# Minibinder interface review: a bacterial EVE domain-containing protein

The target was a bacterial EVE domain-containing protein.

Target sequence: MSHWLFKSEPSTWGWKDQMAKGDAGEEWDGVRNYQARNFMRQMQVGDRGFFYHSQKEKAIVGIVEVIAPAHPDSTTDDDRWECVNIKAVCPVKTPVTLAMIKADPRLAEMVLVRSSRLSVQPVEPAEWAVICDMAGVPDL

Starting binder: QELSDILAEFGLTVEEFDALYGPEDDPDFDEAFSKRASPEQKEAGARLMREFIRRKLAERAAQ

All structures were predicted, and every binding outcome was computed from a modelled interface rather than measured.

## The binder's long loop and N-terminus

The first mutant was R36K+A44E. The binder's R36 had packed against the target's W13, E26 and W28 and formed a salt bridge with its D29, while A44, in helix 3, had no lasting contact. The mutant was predicted to bind more tightly and became the current lead. K36 gave up the target's W28 but kept the salt bridge, and the binder's K35 gained one with the target's E26. The smaller cation may have let both lysines settle against this acidic patch, although a contribution from E44 could not be excluded.

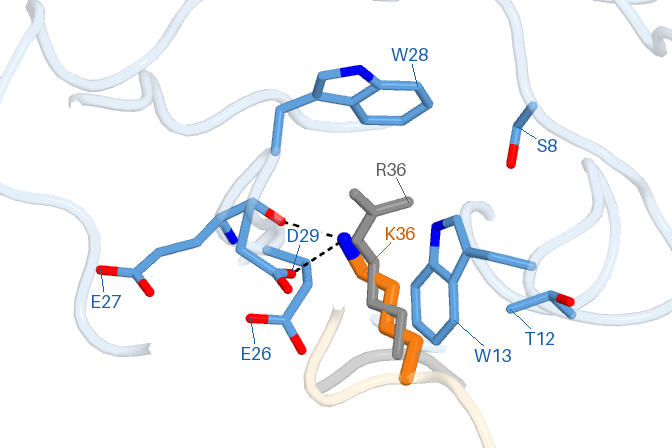
R36K near the target's W13, E26, W28 and D29, with the old side chain gray, the new one orange and target residues blue. Each close-up shows one of several predicted models, with close polar atoms joined by dashes; only those that persist from model to model count as bonds in the text.

E24Q+D30P changed two loop residues. E24 had made no steady contact, but D30 had lain against the target's G30 and V31 and hydrogen-bonded to its S119. This mutant scored far below the current lead, with no reliable placement on the target. Proline cannot supply that side-chain bond and restricts the backbone, so it was the likelier cause.

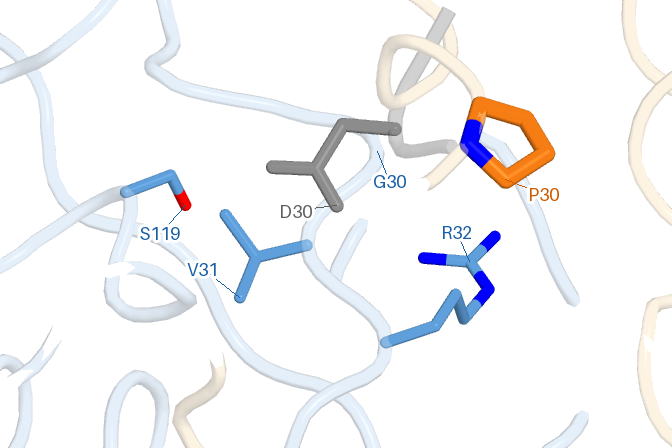
D30P overlaid on the earlier pose, near the target's G30, V31 and S119.

In E2R+E24Q+D26Q+Q41F, three of the replaced residues had polar partners on the target: E2 with T76, D26 with K7, and Q41 with S11 and T12. Predicted binding was much weaker, and the pose was uncertain. Losing several polar links together could explain this, without implicating any one swap.

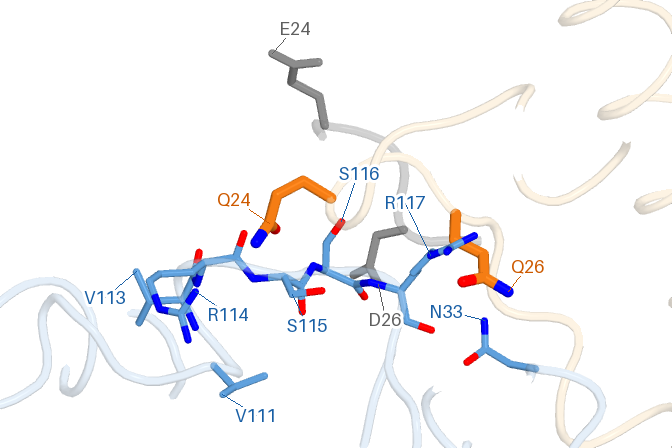
D26Q and E24Q overlaid on the earlier pose, near the target's S116 and R117.

L3A+P23N+S34V+K36E replaced L3, which rested on the target's R32, and P23, which grazed its S116, along with S34 and K36, both bonded to its D29. The mutant scored far below the current lead and found no dependable pose. E36 would have brought a negative charge to the acidic patch, and V34 had no hydroxyl to offer it.

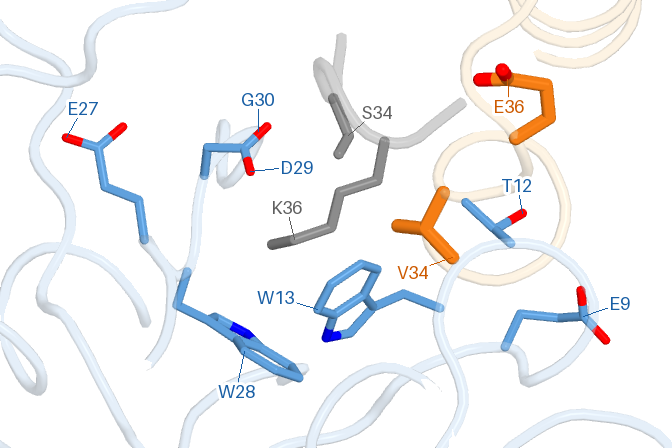
K36E and S34V overlaid on the earlier pose, near the target's W13, E27 and D29.

## Helix 2 and the target's Y34 and R117

L3E+V14I+E15P+Y21F altered L3 on the target's R32, V14 on its Y34 and W81, E15 on its Y34, and Y21 on its R117. It was predicted to bind far more weakly, and the model could not place it with confidence. Proline may have distorted helix 2 as well as removing a hydrogen bond to the target's Y34, but the other swaps were not ruled out.

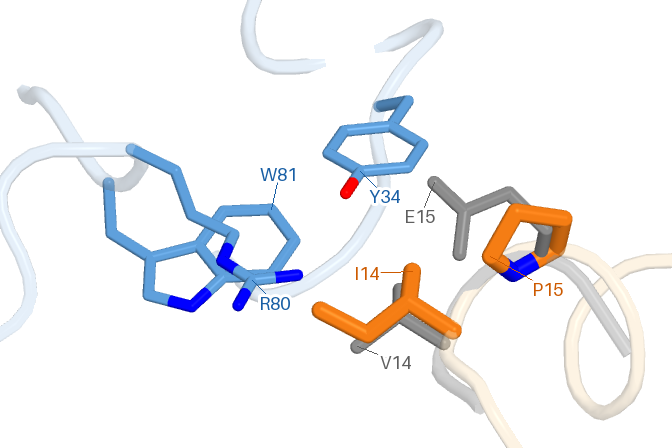
V14I and E15P overlaid on the earlier pose, near the target's Y34 and W81.

Next came D18E+D26E+P27E+E31A. D18 had hydrogen-bonded through its backbone to the target's R117, D26 had contacted the target's K7 and S116, and P27 had no regular partner. E31 had bonded to the target's T12 while sitting close to its negatively charged E9. The mutant scored above the current lead and replaced it.

The longer E18 packed on the target's Y34 and hydrogen-bonded to that residue's backbone. The binder's E26 kept only the S116 contact, its E27 brushed the target's R117, and its D30 regained a bond to the backbone of the target's R32. Extra reach at position 18 and relief of charge repulsion by A31 were both plausible contributors.

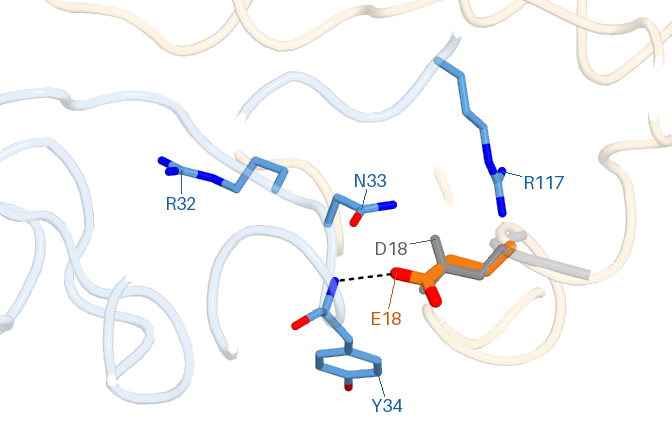
D18E near the target's N33, Y34 and R117.

## The loop along the target's T12, D29 and S119

S34N+A37Q enlarged S34, a hydrogen-bond partner of the target's D29, and A37, which only skimmed its T12. Binding was predicted to be much weaker. Q37 gained a bond to the target's T12, but N34 lost the one to D29, and the binder's Q41 let go of the target's S11 backbone. This stretch may have needed small side chains to sit properly.

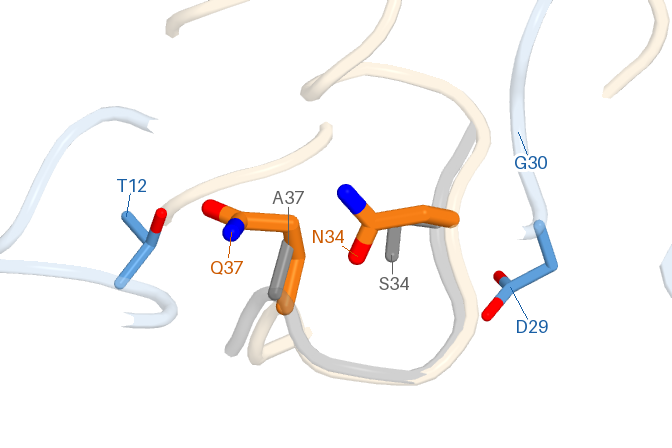
S34N and A37Q near the target's T12, D29 and G30.

E2S+L3K+Y21M+K36E changed the residues that met the target's T76, R32, R117 and acidic patch, respectively. The result fell far below the current lead, without a trustworthy pose. Charge repulsion was a reasonable suspect, since K3 would have faced an arginine and E36 a cluster of carboxylates.

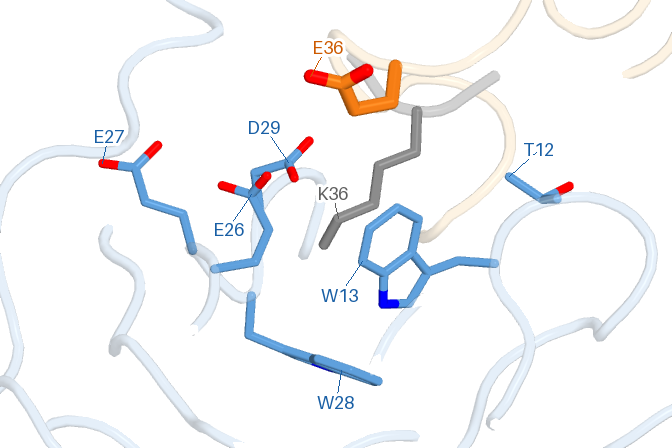
K36E overlaid on the earlier pose, near the target's E26, E27 and D29.

E2S+D30N+K36R+A37T replaced E2 at the target's T76, D30 at its R32 backbone and S119, K36 at its acidic patch, and A37 beside its T12. It was predicted to bind far more weakly. S2 lost contact, N30 lost the backbone bond, and the binder's K35 lost its salt bridge to the target's E26. R36 and T37 added packing on the target's W28 and W13, respectively, which apparently did not make up for those polar links.

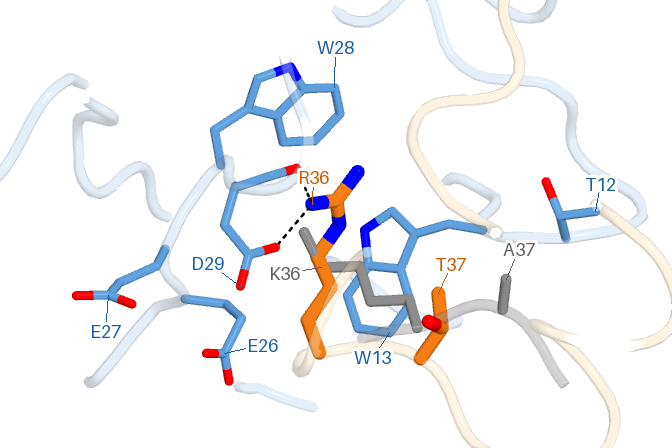
K36R and A37T near the target's W13, W28 and D29.

In G22S+D28N+A32I+M49L, only D28 had been in contact, lightly touching the target's E9, R117 and S119. This mutant scored above the current lead, and all four swaps were carried forward. N28 hydrogen-bonded to the backbone of the target's R117, while the binder's F33 and S34 gained packing on the target's G30 and D29. An amide can donate a hydrogen bond where a carboxylate cannot, which may have helped. The other three swaps made no steady contacts but could have shaped the binder itself.

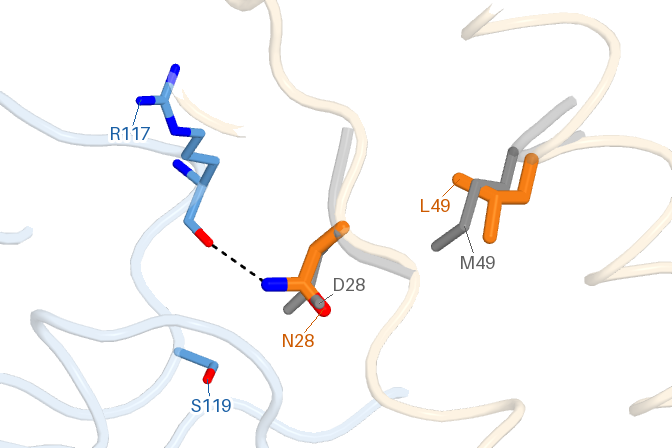
D28N and M49L, with the target's R117 and S119.

## The loop at the target's G30 and acidic patch

L3E+E15A+E26L+D30F replaced the binder's L3 on the target's R32, E15 on its Y34, E26 on its S116, and D30 along its G30 to R32 stretch and S119. Predicted binding was far weaker, and no convincing pose emerged. The hydrogen bonds removed at positions 15 and 30 may both have mattered.

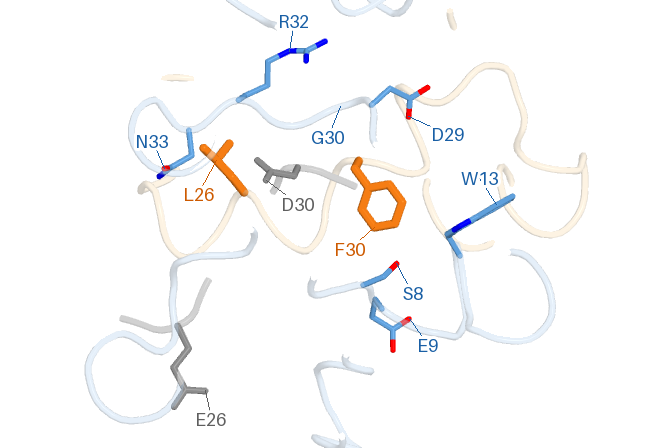
D30F and E26L, with the target's D29, G30 and R32.

D30Y+K35R combined another swap at D30 with one at K35, which had formed salt bridges with the target's E26 and E27 and packed on its D29 and T75. The mutant scored below the current lead. R35 kept both bridges and added bonds to the target's D29 and S74. Y30 shifted onto the target's R32 and N33 and lost both of the aspartate's hydrogen bonds, making it the more probable liability.

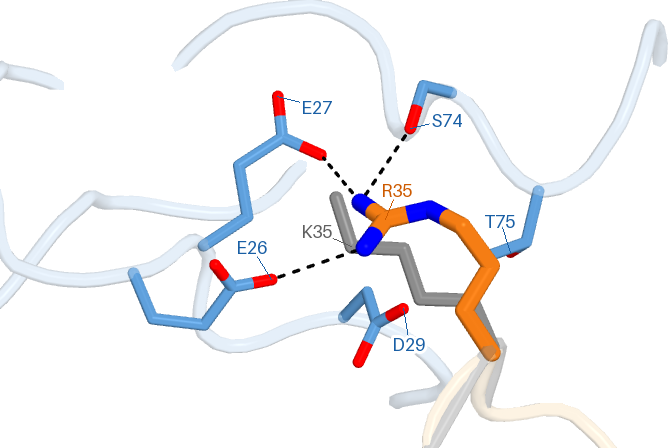
K35R near the target's E26, E27, D29, S74 and T75.

E2L+Y21W+K35V+Q41E changed K35 at the acidic patch, Y21 on the target's R117, Q41 at its S11, and E2, which now formed a salt bridge with its R32 besides bonding to T76. The mutant was predicted to bind much more weakly and had no well-defined pose. Leucine and valine could not form salt bridges, a likely part of the loss.

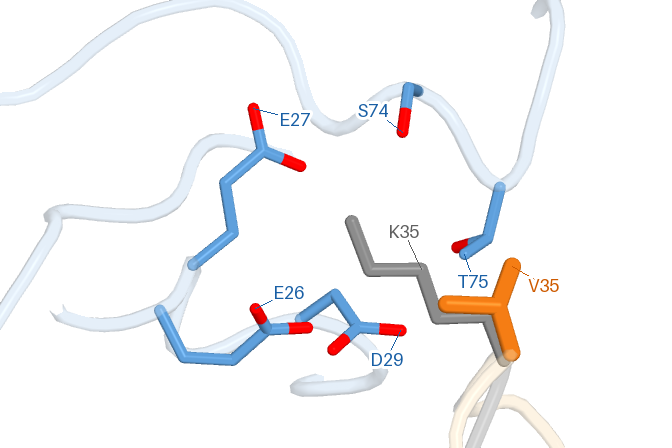
K35V near the target's E26, E27, D29 and T75.

N28M+A31Y+K35Q+A37E replaced N28 at the target's R117 backbone, K35 at its acidic patch, and two alanines that brushed its T12. It scored far below the current lead, with its position on the target unresolved. Neither M28 nor Q35 could reproduce the old interaction, and the larger residues at 31 and 37 may have crowded the loop.

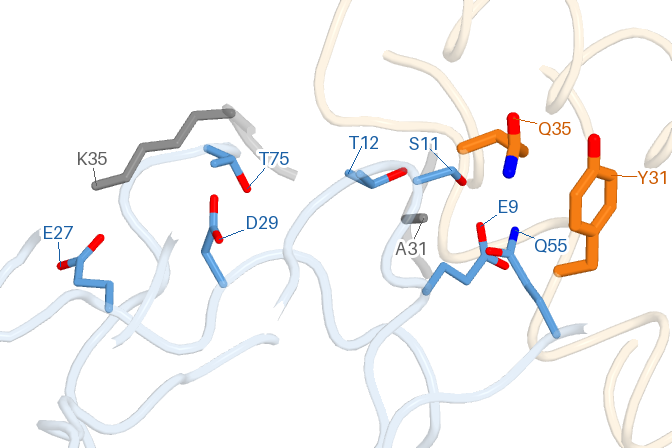
K35Q and A31Y overlaid on the earlier pose, near the target's E9, T12, E27 and D29.

E2L+E15D+S34A+K36Y changed four polar contacts: E2 with the target's R32 and T76, E15 with its Y34, and both S34 and K36 with its D29. A much weaker complex was predicted, again with no secure pose. Removing both side-chain bonds to the target's D29 offered one explanation, though the swaps could not be separated.

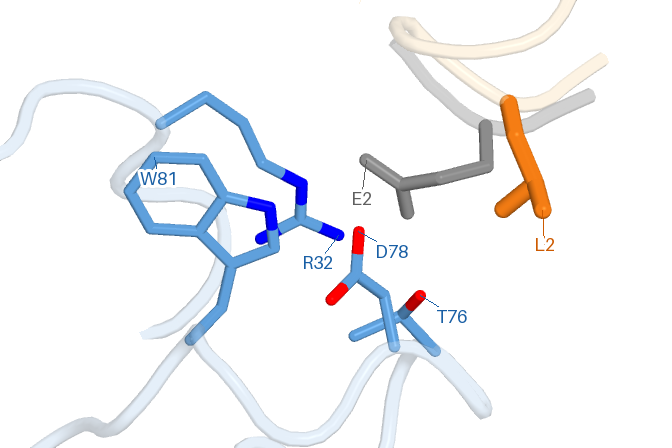
E2L overlaid on the earlier pose, near the target's R32, T76, D78 and W81.

## Helix 2 and the loop near the target's N33 and S116

E18D+K36R restored two starting residues. In the current lead, E18 had hydrogen-bonded to the target's N33 and Y34 backbone, and K36 had bonded to its E27 backbone and D29. The mutant scored below that lead. D18 traded its contacts for a salt bridge with the target's R117. R36 recovered the target's W28, but the binder's K35 again lost its bridge to the target's E26. Either reversal could have been responsible.

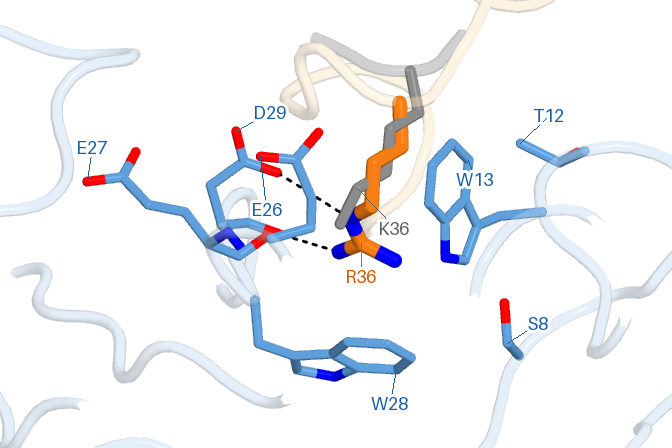
K36R near the target's W13, E26, W28 and D29.

E18D+N28D+D30F+A31N replaced the hydrogen-bonding E18, N28 and D30, which held the target's N33 and Y34, R117, and R32 and S119, respectively, along with A31 beside its T12. Predicted binding was far weaker. D18 turned to the target's R117, D28 lost its backbone bond, and F30 moved onto the target's K7, S8 and S119. A new bond from N31 to the target's T12 was seemingly too little compensation.

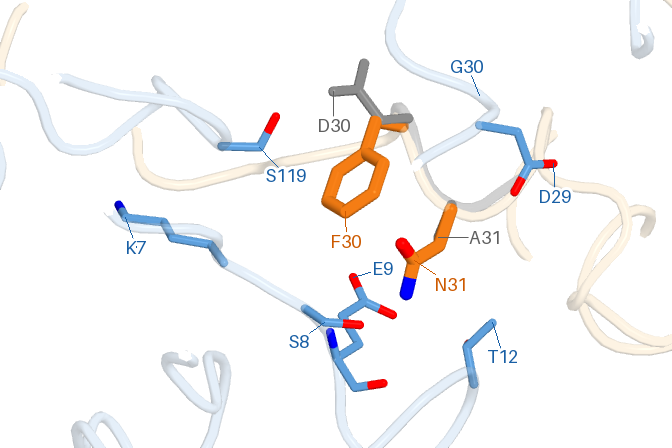
D30F and A31N near the target's K7, S8, T12 and S119.

E26F+E27G+K35R+Q41M changed the binder's E26 and E27, which lay by the target's S116 and R117, plus K35 at the acidic patch and Q41 at the target's S11. It was predicted to bind more weakly than the current lead. F26 and G27 made only glancing contacts, and M41 replaced a hydrogen bond with packing. R35 bridged to the target's E27 and D29 but no longer its E26. The contacts did not single out a cause.

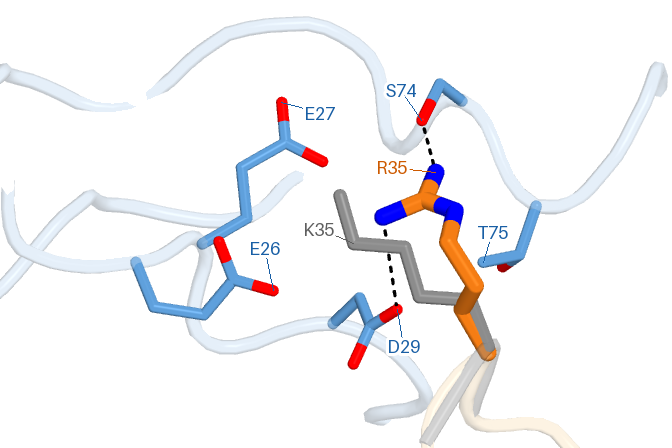
K35R near the target's E26, E27, D29, S74 and T75.

E18M+S22G+E26D+N28D replaced the binder's E18 at the target's N33 and Y34, its noncontacting S22, its E26 on the target's S116, and its N28 at the target's R117. The mutant scored far below the current lead. D26 kept its packing and G22 grazed the target's R117, but M18 and D28 retained only faint contacts. Their missing hydrogen bonds were the likeliest reason.

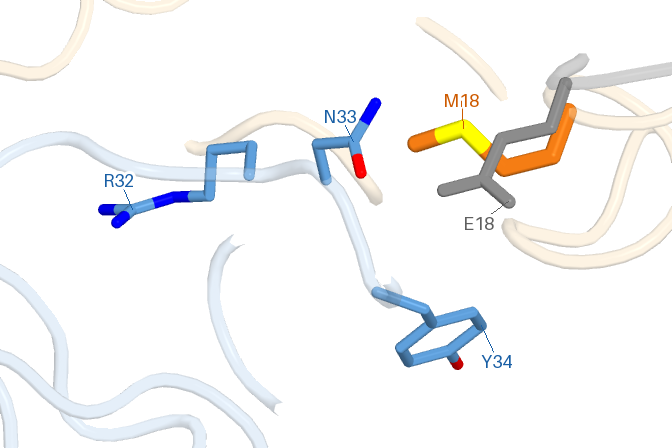
E18M near the target's R32, N33 and Y34.

## What the predictions favored

The best design carried D18E+G22S+D26E+P27E+D28N+E31A+A32I+R36K+A44E+M49L. It had a confidently modelled interface and was predicted to bind far more tightly than the starting binder.

Final binder: QELSDILAEFGLTVEEFEALYSPEDEENFDAIFSKKASPEQKEEGARLLREFIRRKLAERAAQ

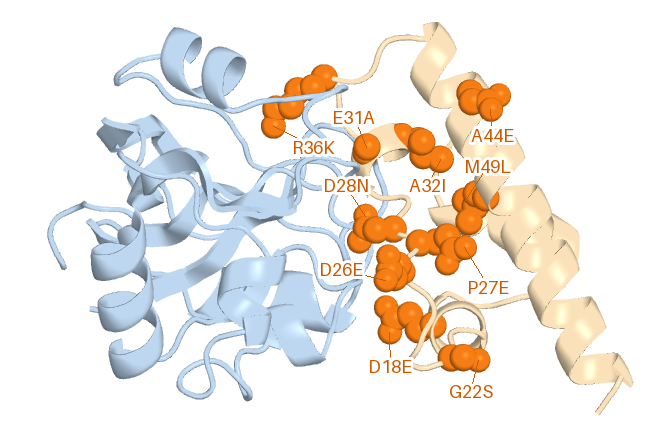
The final complex, with the target pale blue, the binder pale orange and changed side chains as orange spheres.

No swap was tested alone, so these preferences were inferred from combinations. The predictions favored lysines at binder positions 35 and 36 against the target's E26, E27 and D29, with a small hydroxyl at 34 also bonding to D29. Mutants with arginine at 35 or 36 kept salt bridges but scored below the lead of the time, and those lacking either positive charge lost a reliable pose.

Elsewhere, the favored binder had aspartate at 30 for the target's R32 backbone and S119, asparagine at 28 for its R117 backbone, and glutamate at 18, long enough to reach its N33 and Y34. The binder's E2, E15 and Q41 added polar links, while L3, V14, Y21 and the untested F33 supplied packing. Alanine at 31 avoided a like charge beside the target's E9. The predictions argued against acids at 31 or 36, proline at 15 or 30, aromatic rings at 30, and trading the loop's hydrogen bonds for hydrophobic bulk.